The target is a reverse transcriptase domain-containing protein from Pseudomonas, or possibly one domain of it. The site spans a helix, a loop and neighboring strands, and the binder is an antibody Fv.

Target sequence: MTSFYLRGVQTIPCMSIFAEEFLPKISCFNSLTRDLRKASIEVKHLVFLDNKIFIDPSSVRQLQREFGQELRGIRYSTEGRVTRNTVTIREVDVVWLTQVKEQDQ

Starting heavy and light chains: VH: EVQLVESGAEVKKPGSSVKVSCKASGDIFSHLDISWVRQAPGQGLEWMGGIFTIFDATNYAQKFQGRVTITADESTSTAYMELSSLRSEDTAVYYCARKRYVDVGGGYYEAGGLVWGQGTTVTVSS VL: QSALTQPASVSGSLGQSVTISCTGSSSDVGRLYDLSWYQQHPGKAPNLMIYDTNRASGVSNRFSGSKSGNTASLTISGLQAEDEADYYCSSLLNVFQYVFGGGTKLTVL

Backbone model:
């Protein structure tokens, strides 16, 4: 997007137009969902507005095998007895939930 | 606040092996994400490989494939790097490194950049 | 030969500013994911200065980072003798692999 056709409103940034970004973002999200399923990764939940695809923990090894070259930004958070594990693929978050082990408590 | 503490300096003969340890402390997760980086005298930083226990995966730089073995013991939060068939060119400081995290209300989130161990000097000489 | 290209050396006088560049050579490395800058004094481990474009805790505001396209820059203003060191950029190629620039030796004149 260029700011040229936006100059009638001085406060509109070139890349802050959410509507113009919507179609590319949903296209990327849907494309990744299809590729995950083609790779036999079990998709549990699709949460587009939060930019998240939830997969079954049993698919994590397959995720590494098929998408390892594209994995970015691994991170963890714990809420109660559950750990949320997140990576980014093609600017979409892929998430799986695991249980906190009792001996780690 | 994560700290990486490596094992002590080693002097080795050509043809032998060395095993360097890296203990991660101050982490509430049992998973390890440890990379190994070496630096020969007067040279730059060279990534060797890493272990990523959440994926049950290791990855080695092609240069070291077949000579390096990286393992982890999650129960002690310790990673190990073993380099075999040592040559004088393997004389270097060996660093372990891990992603930096911050604690935000009971979770650890990626903060950017790496935390480094203090380095282990390995000298290979006859 | 690194996928991240840095000048081999830069120099500046006390009180002046210098800029060290870091350029990715491929489409994946050129995205500069998890871009970081490290300062290394002789005999010491690398020390994190900048992550993406943010200063690490305790780092002087004389250090600033920027990123545009496939090129990142570390700028050091008000040069001091203690700034004389080696500087490395790094980027995340993927979760399993980091890439380091070849390093830049900063000489303070």
């Amino acid at each position: 997007m260029t700011s040229f056709y936006l100059r009638g409103v001085q406060t509109i940034p070139c890349m802050s137009i959410f509507a113009e970004e919507f179609l590319p973002k949903i296209s990327c999200f849907n494309s990744l969902t299809r590729d995950l399923r083609k790779a036999s990764i079990e998709v549990k939940h699709l949460v587009f507005l939060d930019n998240k695809i939830f997969i079954d923990p049993s698919s994590v090894r397959q995720l590494q095998r098929e998408f390892g070259q594209e994995l970015r930004g691994i991170r963890y958070s714990t809420e109660g007895r559950v750990t949320r594990n997140t990576v980014t693929i093609r600017e979409v978050d892929v998430v799986w939930l695991t249980q906190v082990k009792e001996q780690d408590q | 606040e994560v700290q990486l503490v490596e094992s002590g300096a080693e002097v080795k003969k050509p043809g032998s092996s060395v095993k360097v340890s890296c203990k991660a402390s101050g982490d509430i997760f049992s998973h390890l994400d440890i990379s190994w980086v070496r630096q020969a005298p007067g040279q730059g930083l060279e990534w060797m490989g890493g272990i990523f226990t959440i994926f049950d995966a290791t990855n080695y730089a092609q240069k070291f494939q077949g000579r390096v073995t990286i393992t982890a013991d999650e129960s002690t939060s310790t990673a190990y790097m073993e380099l075999s068939s040592l040559r004088s060119e393997d004389t270097a400081v060996y660093y372990c490194a891990r992603k930096r995290y911050v604690d935000v209300g009971g979770g650890y989130y990626e903060a950017g950049g790496l935390v480094w161990g203090q380095g282990t000097t390995v000298t290979v000489s006859s | 030969q690194s996928a991240l290209t840095q000048p081999a050396s830069v120099s500046g006088s006390l009180g002046q500013s210098v800029t060290i560049s870091c350029t990715g050579s491929s489409s994946d490395v050129g995205r500069l994911y998890d871009l970081s800058w490290y300062q290394q004094h002789p005999g010491k481990a690398p020390n994190l200065m900048i992550y993406d474009t943010n200063r690490a805790s305790g780092v002087s505001n004389r250090f600033s980072g920027s990123k545009s396209g496939n090129t990142a820059s570390l700028t050091i203003s008000g040069l001091q003798a203690e700034d004389e060191a080696d500087y490395y950029c790094s980027s995340l190629l993927n979760v399993f692999q980091y890439v380091f620039g070849g390093g830049t030796k900063l000489t303070v004149l």

Numbering is sequential along each chain. On the target, Val60, Arg61, Gln64, Gly68 and Gln69 are helical, Leu71 to Ile74 form the loop, and Arg75 to Thr78, Asn85, Val87 and Trp96 lie in strands. Every structure here, and every verdict on binding, comes from computation rather than measurement. Each variant is compared with the parent sequence, the best design so far.

Heavy Phe55, in CDR-H2, rests against target Val60, Gln64, Leu71, Ile74 and Trp96. What does Phe55 to Ser do? The variant is predicted to bind far more weakly, and no reliable pose emerges. Serine is probably too small and polar to cover this largely hydrophobic patch.

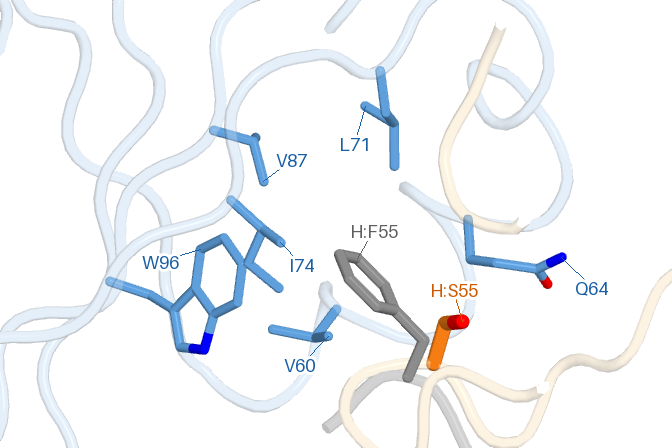
Heavy Phe55 to Ser, overlaid on the parent pose, with the old side chain gray, the new one orange, and target Val60, Gln64, Leu71, Ile74, Val87 and Trp96 blue. The close-ups each come from a single predicted structure, whose polar contacts are dashed; a bond that most other predictions lack is treated as absent in the text.

Heavy Ile54 contacts target Tyr76, Asn85 and Trp96, while heavy Lys99, in CDR-H3, meets target Ile74. What if Ile54 to Asp is paired with Lys99 to Phe? Predicted binding is much weaker, and the antibody's placement becomes uncertain. A charge beside aromatic rings may be costly, or the new ring may not fit, but the two effects cannot be separated.

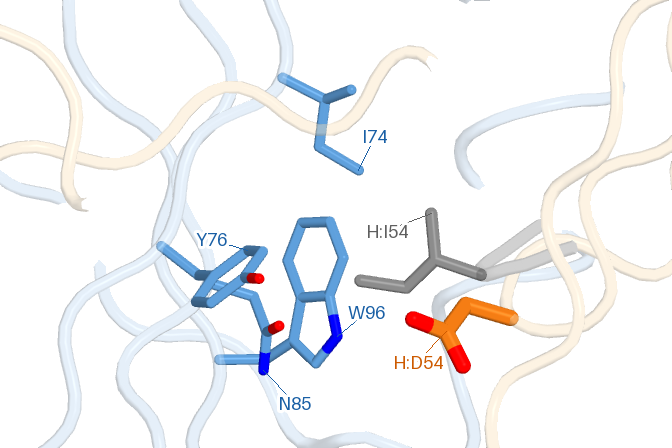
Heavy Ile54 to Asp, with target Ile74, Tyr76, Asn85 and Trp96.

How does heavy Phe55 to Asn fare, on the patch the ring covers between target Val60 and Trp96? It too is predicted to bind far more weakly, with no dependable pose. Asparagine is larger than serine, but its polar amide is presumably a poor substitute for a broad nonpolar face.

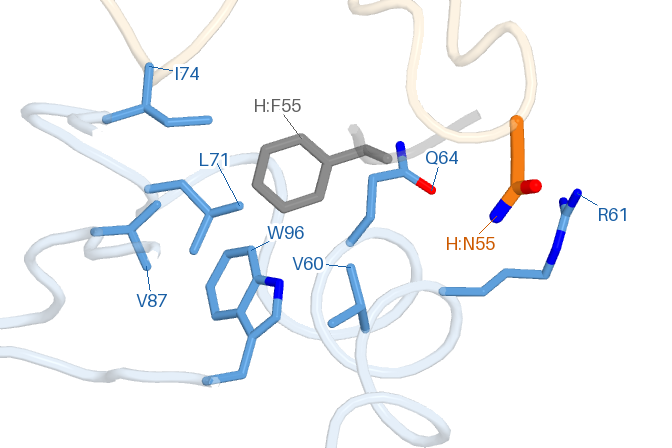
Heavy Phe55 to Asn, overlaid on the parent pose, near target Val60, Gln64, Leu71, Ile74 and Trp96.

Light Asn94, in CDR-L3, only grazes target Gly68, Gln69, Leu71 and Arg72. What follows from Asn94 to Ile? Binding is expected to be much weaker, and the complex cannot be modelled reliably. Such faint contacts do not explain the loss, though a branched side chain might distort the antibody loop.

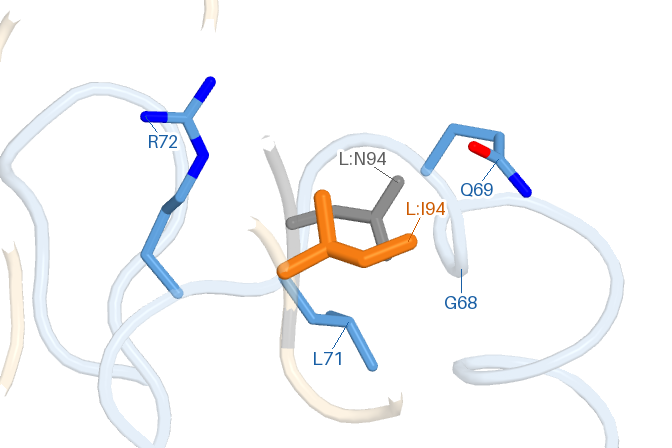
Light Asn94 to Ile, with target Gly68, Gln69, Leu71 and Arg72.

Heavy His31, in CDR-H1, leans on target Tyr76, and heavy Phe55 covers the hydrophobic patch. What about exchanging ring types, His31 to Phe with Phe55 to His? The pair is predicted to bind far more weakly and gives no trustworthy pose. A more polar ring at heavy 55 would fit the earlier losses, although either substitution could contribute.

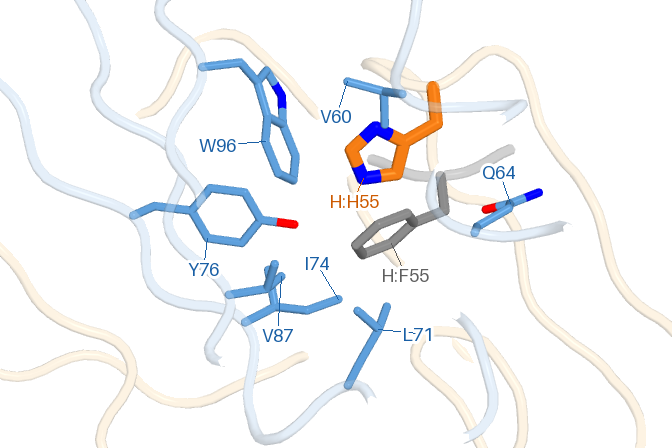
Heavy Phe55 to His, near target Val60, Gln64, Leu71, Ile74, Tyr76 and Trp96.

Heavy Ile54 touches target Tyr76, Asn85 and Trp96, whereas light Gln97, in CDR-L3, has no lasting contact. What comes of Ile54 to Leu with Gln97 to Ile? This variant is predicted to bind more tightly and becomes the parent sequence. The pose shifts, leaving Leu54 against target Asn85 and Trp96. Target Ile74 loses light Val95 but gains contact with heavy Phe52 and a backbone hydrogen bond with heavy Glu110, while heavy Tyr109 meets target Arg75. Light Ile97 makes no steady contact. The new seating may explain the gain, which cannot be assigned to either substitution alone.

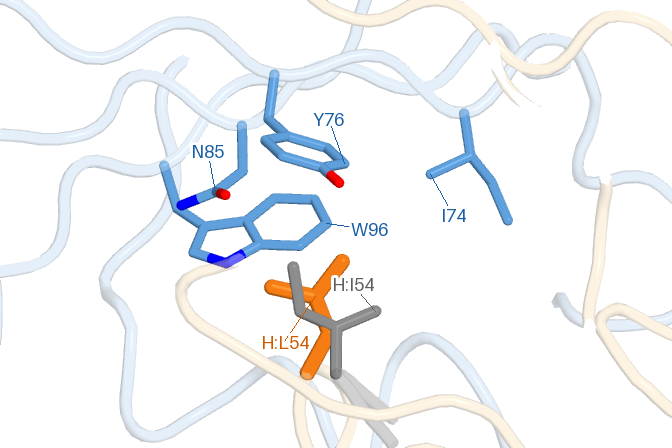
Heavy Ile54 to Leu, with target Ile74, Tyr76, Asn85 and Trp96.

Light Tyr33, in CDR-L1, lies against target Arg72. What happens when Tyr33 to Phe removes its hydroxyl? Predicted binding is about the same, so tyrosine stays. Phenylalanine keeps the contact, suggesting that the hydroxyl adds little here.

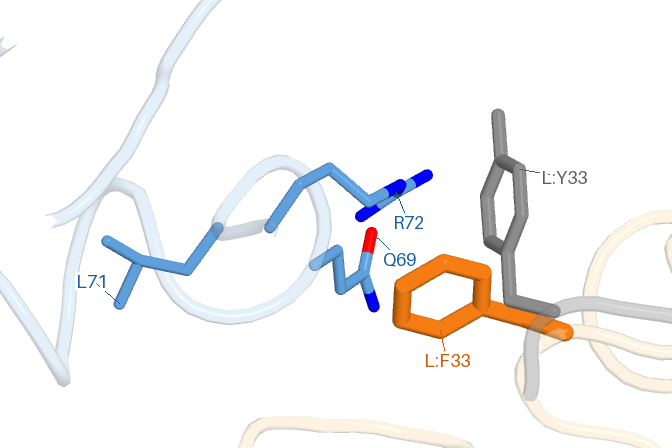
Light Tyr33 to Phe, with target Gln69, Leu71 and Arg72.

Heavy Ala111, in CDR-H3, has no persistent contact with the target. What happens when Ala111 to Ser adds a hydroxyl? The variant is predicted to bind far more tightly, and serine is carried forward. It only brushes target Ile74, but hydrogen bonds appear from heavy Tyr101 to target Tyr76, from heavy Tyr108 to target Arg75, and between the backbones of heavy Gly107 and target Thr78. Meanwhile, Tyr108 loses its backbone bond with target Tyr76, and heavy Leu54 and Tyr109 release target Asn85 and Arg75, respectively. Serine probably acts indirectly, changing how CDR-H3 lies along the strand.

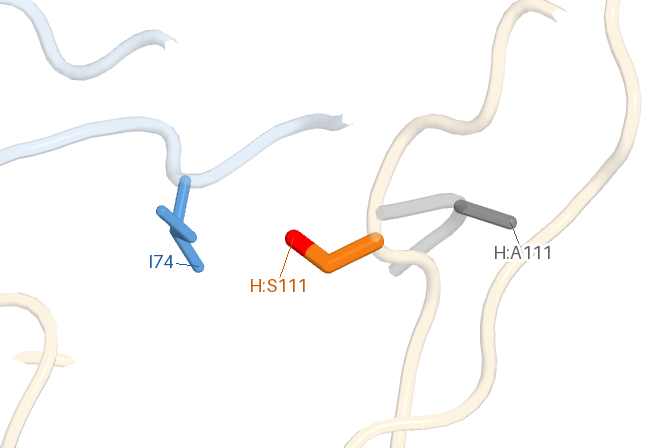
Heavy Ala111 to Ser beside target Ile74, with the earlier binder overlaid on the new pose.

Heavy His31 now both touches and hydrogen-bonds to target Tyr76. How does His31 to Asn compare? It is predicted to bind more weakly. Asparagine scarcely reaches Tyr76, heavy Tyr101 loses its hydrogen bond to that residue, and heavy Tyr108 leaves target Arg75, although heavy Leu54 regains target Asn85. The histidine ring may help organize the contacts around the tyrosine.

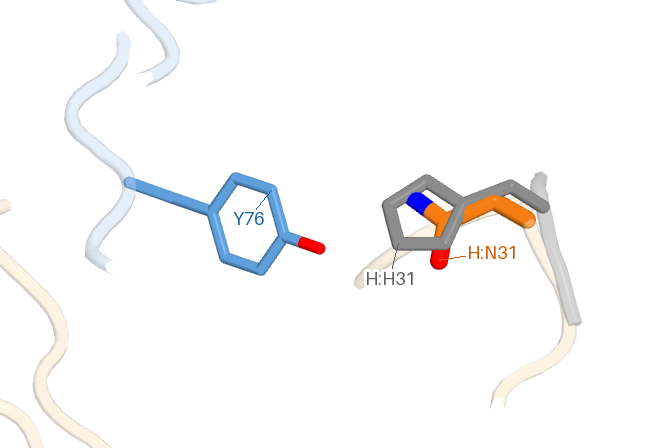
Heavy His31 to Asn, with target Tyr76.

Light Asp34, in CDR-L1, makes no steady target contact. What is the effect of Asp34 to Gly? Tighter binding is predicted, and glycine joins the parent sequence. It has no steady contact either. Elsewhere, heavy Asp56 gains a backbone hydrogen bond to target Gln64, while heavy Phe52 and Tyr108 part from target Ile74 and Arg75, respectively. These exchanges offer no clear explanation; removing a charge or freeing the backbone may help.

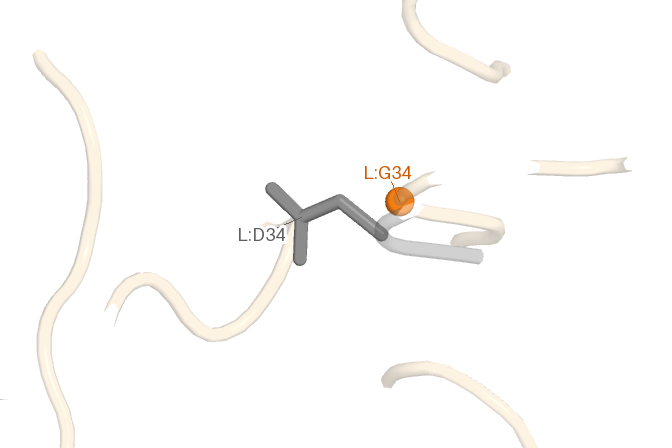
Light Asp34 to Gly, with no target residue near enough to draw.

Light Tyr33 now hydrogen-bonds to the backbone of target Gly73 as well as touching Arg72. What does Tyr33 to Asp bring? Predicted binding is essentially unchanged, and the parent sequence stands. Aspartate forms a salt bridge with Arg72, and the heavy Phe52 and Tyr108 contacts return. The new interactions seem to roughly balance those given up.

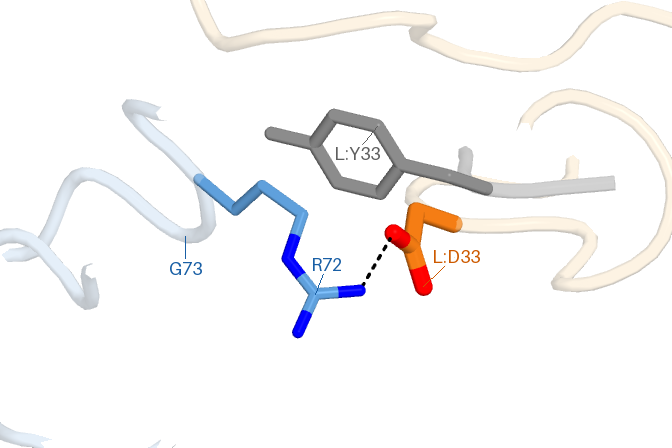
Light Tyr33 to Asp, with target Arg72 and Gly73.

Heavy Glu110, in CDR-H3, sits against target Ile74, and their backbones are hydrogen-bonded. What about Glu110 to Trp? The variant is expected to bind far more weakly. Tryptophan retains both interactions, so the contacts do not account for the result. Its bulk, or the missing charge, may unsettle CDR-H3.

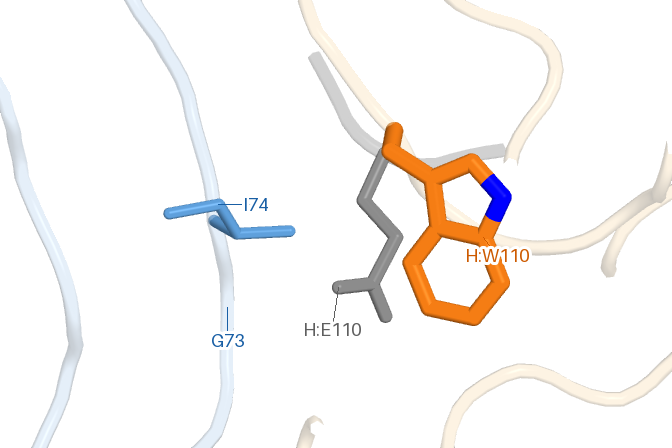
Heavy Glu110 to Trp, with target Gly73 and Ile74.

Light Val95, in CDR-L3, nestles among target Leu71, Arg72 and Ile74, sharing a backbone hydrogen bond with Leu71. Where does Val95 to Asp lead? It is predicted to bind more weakly. Aspartate keeps these contacts and adds hydrogen bonds to the target backbone from Arg72 to Ile74, but heavy Phe55 loses target Val87 and heavy Asp56 its bond to target Gln64. Stripping water from the charge probably costs more than the new bonds repay.

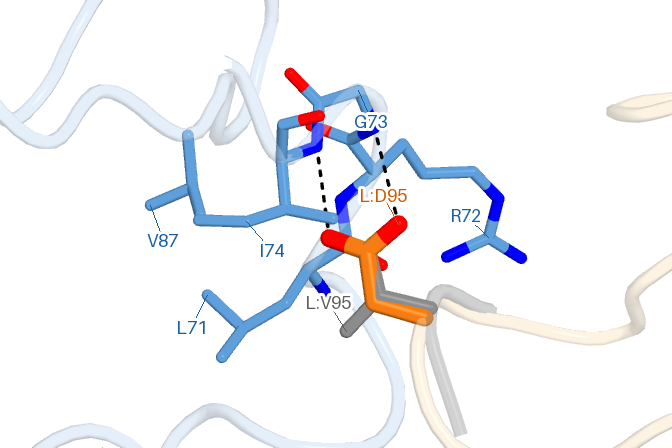
Light Val95 to Asp, with target Leu71, Arg72, Gly73, Ile74 and Val87.

Light Leu93, also in CDR-L3, hydrogen-bonds through its backbone to target Arg72. How does Leu93 to Pro behave? Much weaker binding is predicted. That bond survives and heavy Glu110 gains contact with target Gly73, while heavy Asp56 loses its bond to target Gln64. These changes hardly explain so large a drop; proline's rigid ring may strain CDR-L3.

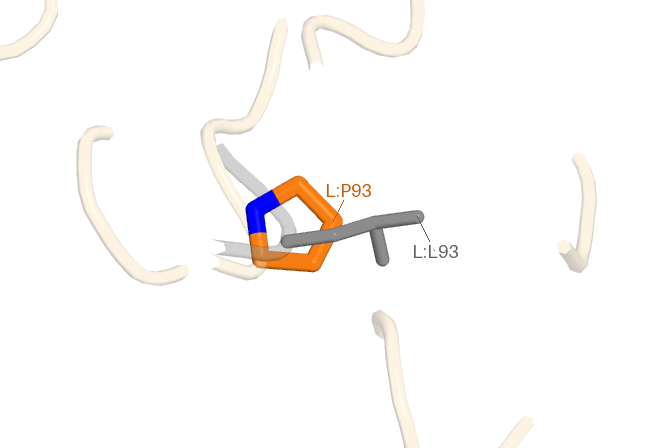
Light Leu93 to Pro, with no target residue close enough to show.

Heavy Leu54 touches target Tyr76 and Trp96, and heavy Phe55 spans its hydrophobic patch, including target Val87. What if Leu54 to Tyr and Phe55 to Leu move the ring one position over? This variant is predicted to bind far more weakly. Tyr54 packs only against target Asn85, Leu55 only against Trp96, and heavy His31 loses its hydrogen bond to Tyr76. Uncovering the patch is a likely cause, though neither substitution is tested alone.

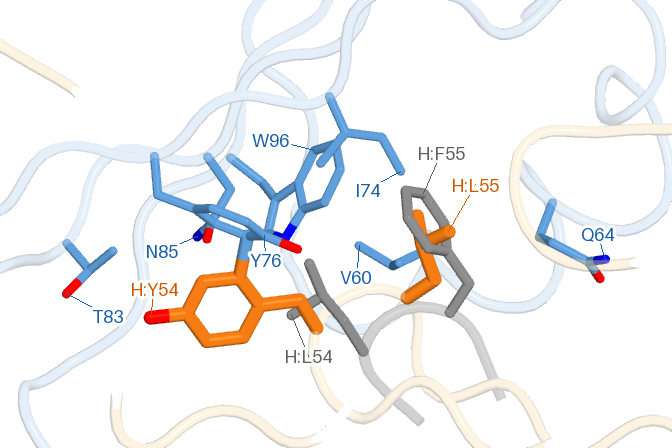
Heavy Leu54 to Tyr and Phe55 to Leu, near target Val60, Ile74, Tyr76, Asn85 and Trp96.

What does light Val95 to Lys do, where valine meets target Leu71, Arg72 and Ile74? Predicted binding is far weaker. Lysine touches the same residues, but the backbone bond with Leu71 disappears, as do the hydrogen bonds from light Tyr33 to target Gly73, light Leu93 to target Arg72 and heavy Asp56 to target Gln64. A distant salt bridge from heavy Glu74 to target Lys101 does not compensate. Charge again seems unwelcome, and the extra length may disturb the backbone pairing.

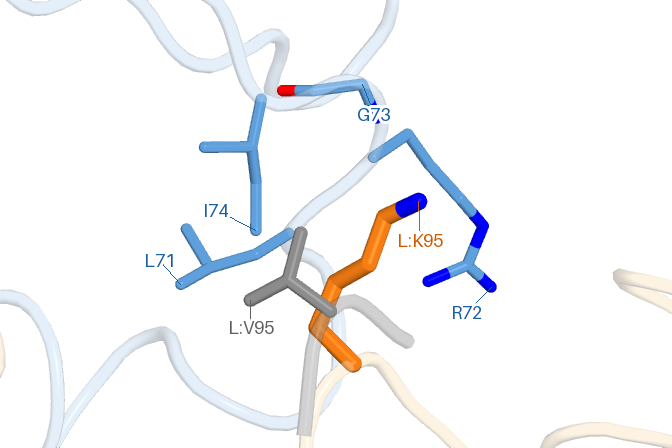
Light Val95 to Lys, with target Leu71, Arg72, Gly73 and Ile74.

The best-ranked design combines heavy Ile54 to Leu and Ala111 to Ser with light Asp34 to Gly and Gln97 to Ile. It is predicted to bind far more tightly than the start, with a confidently modelled interface.

Its sequence: VH: EVQLVESGAEVKKPGSSVKVSCKASGDIFSHLDISWVRQAPGQGLEWMGGIFTLFDATNYAQKFQGRVTITADESTSTAYMELSSLRSEDTAVYYCARKRYVDVGGGYYESGGLVWGQGTTVTVSS VL: QSALTQPASVSGSLGQSVTISCTGSSSDVGRLYGLSWYQQHPGKAPNLMIYDTNRASGVSNRFSGSKSGNTASLTISGLQAEDEADYYCSSLLNVFIYVFGGGTKLTVL

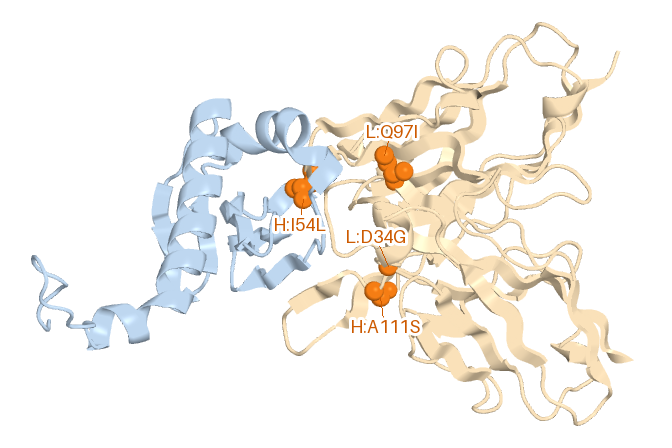
The final complex, with the target pale blue, the binder pale orange and side chains that differ from the start as orange spheres.

What, then, does this target want? The predictions favor a large nonpolar ring, phenylalanine, at heavy 55, over the patch around target Leu71, Ile74 and Trp96, with an aliphatic neighbor at heavy 54. They favor histidine at heavy 31, joining heavy Tyr101 around target Tyr76, and a compact nonpolar residue at light 95. In the final model, heavy Asp56 pairs with target Arg61, light Asn94 hydrogen-bonds to target Gln69, and the backbones of light Val95, heavy Glu110 and heavy Tyr108 pair with the target's loop and strand.

Away from the main contacts, the predictions favor serine at heavy 111 and glycine at light 34, while light 33 accepts either an aromatic ring or aspartate beside target Arg72. They argue against small polar residues at heavy 55, either charge at light 95, tryptophan at heavy 110, proline at light 93 and isoleucine at light 94.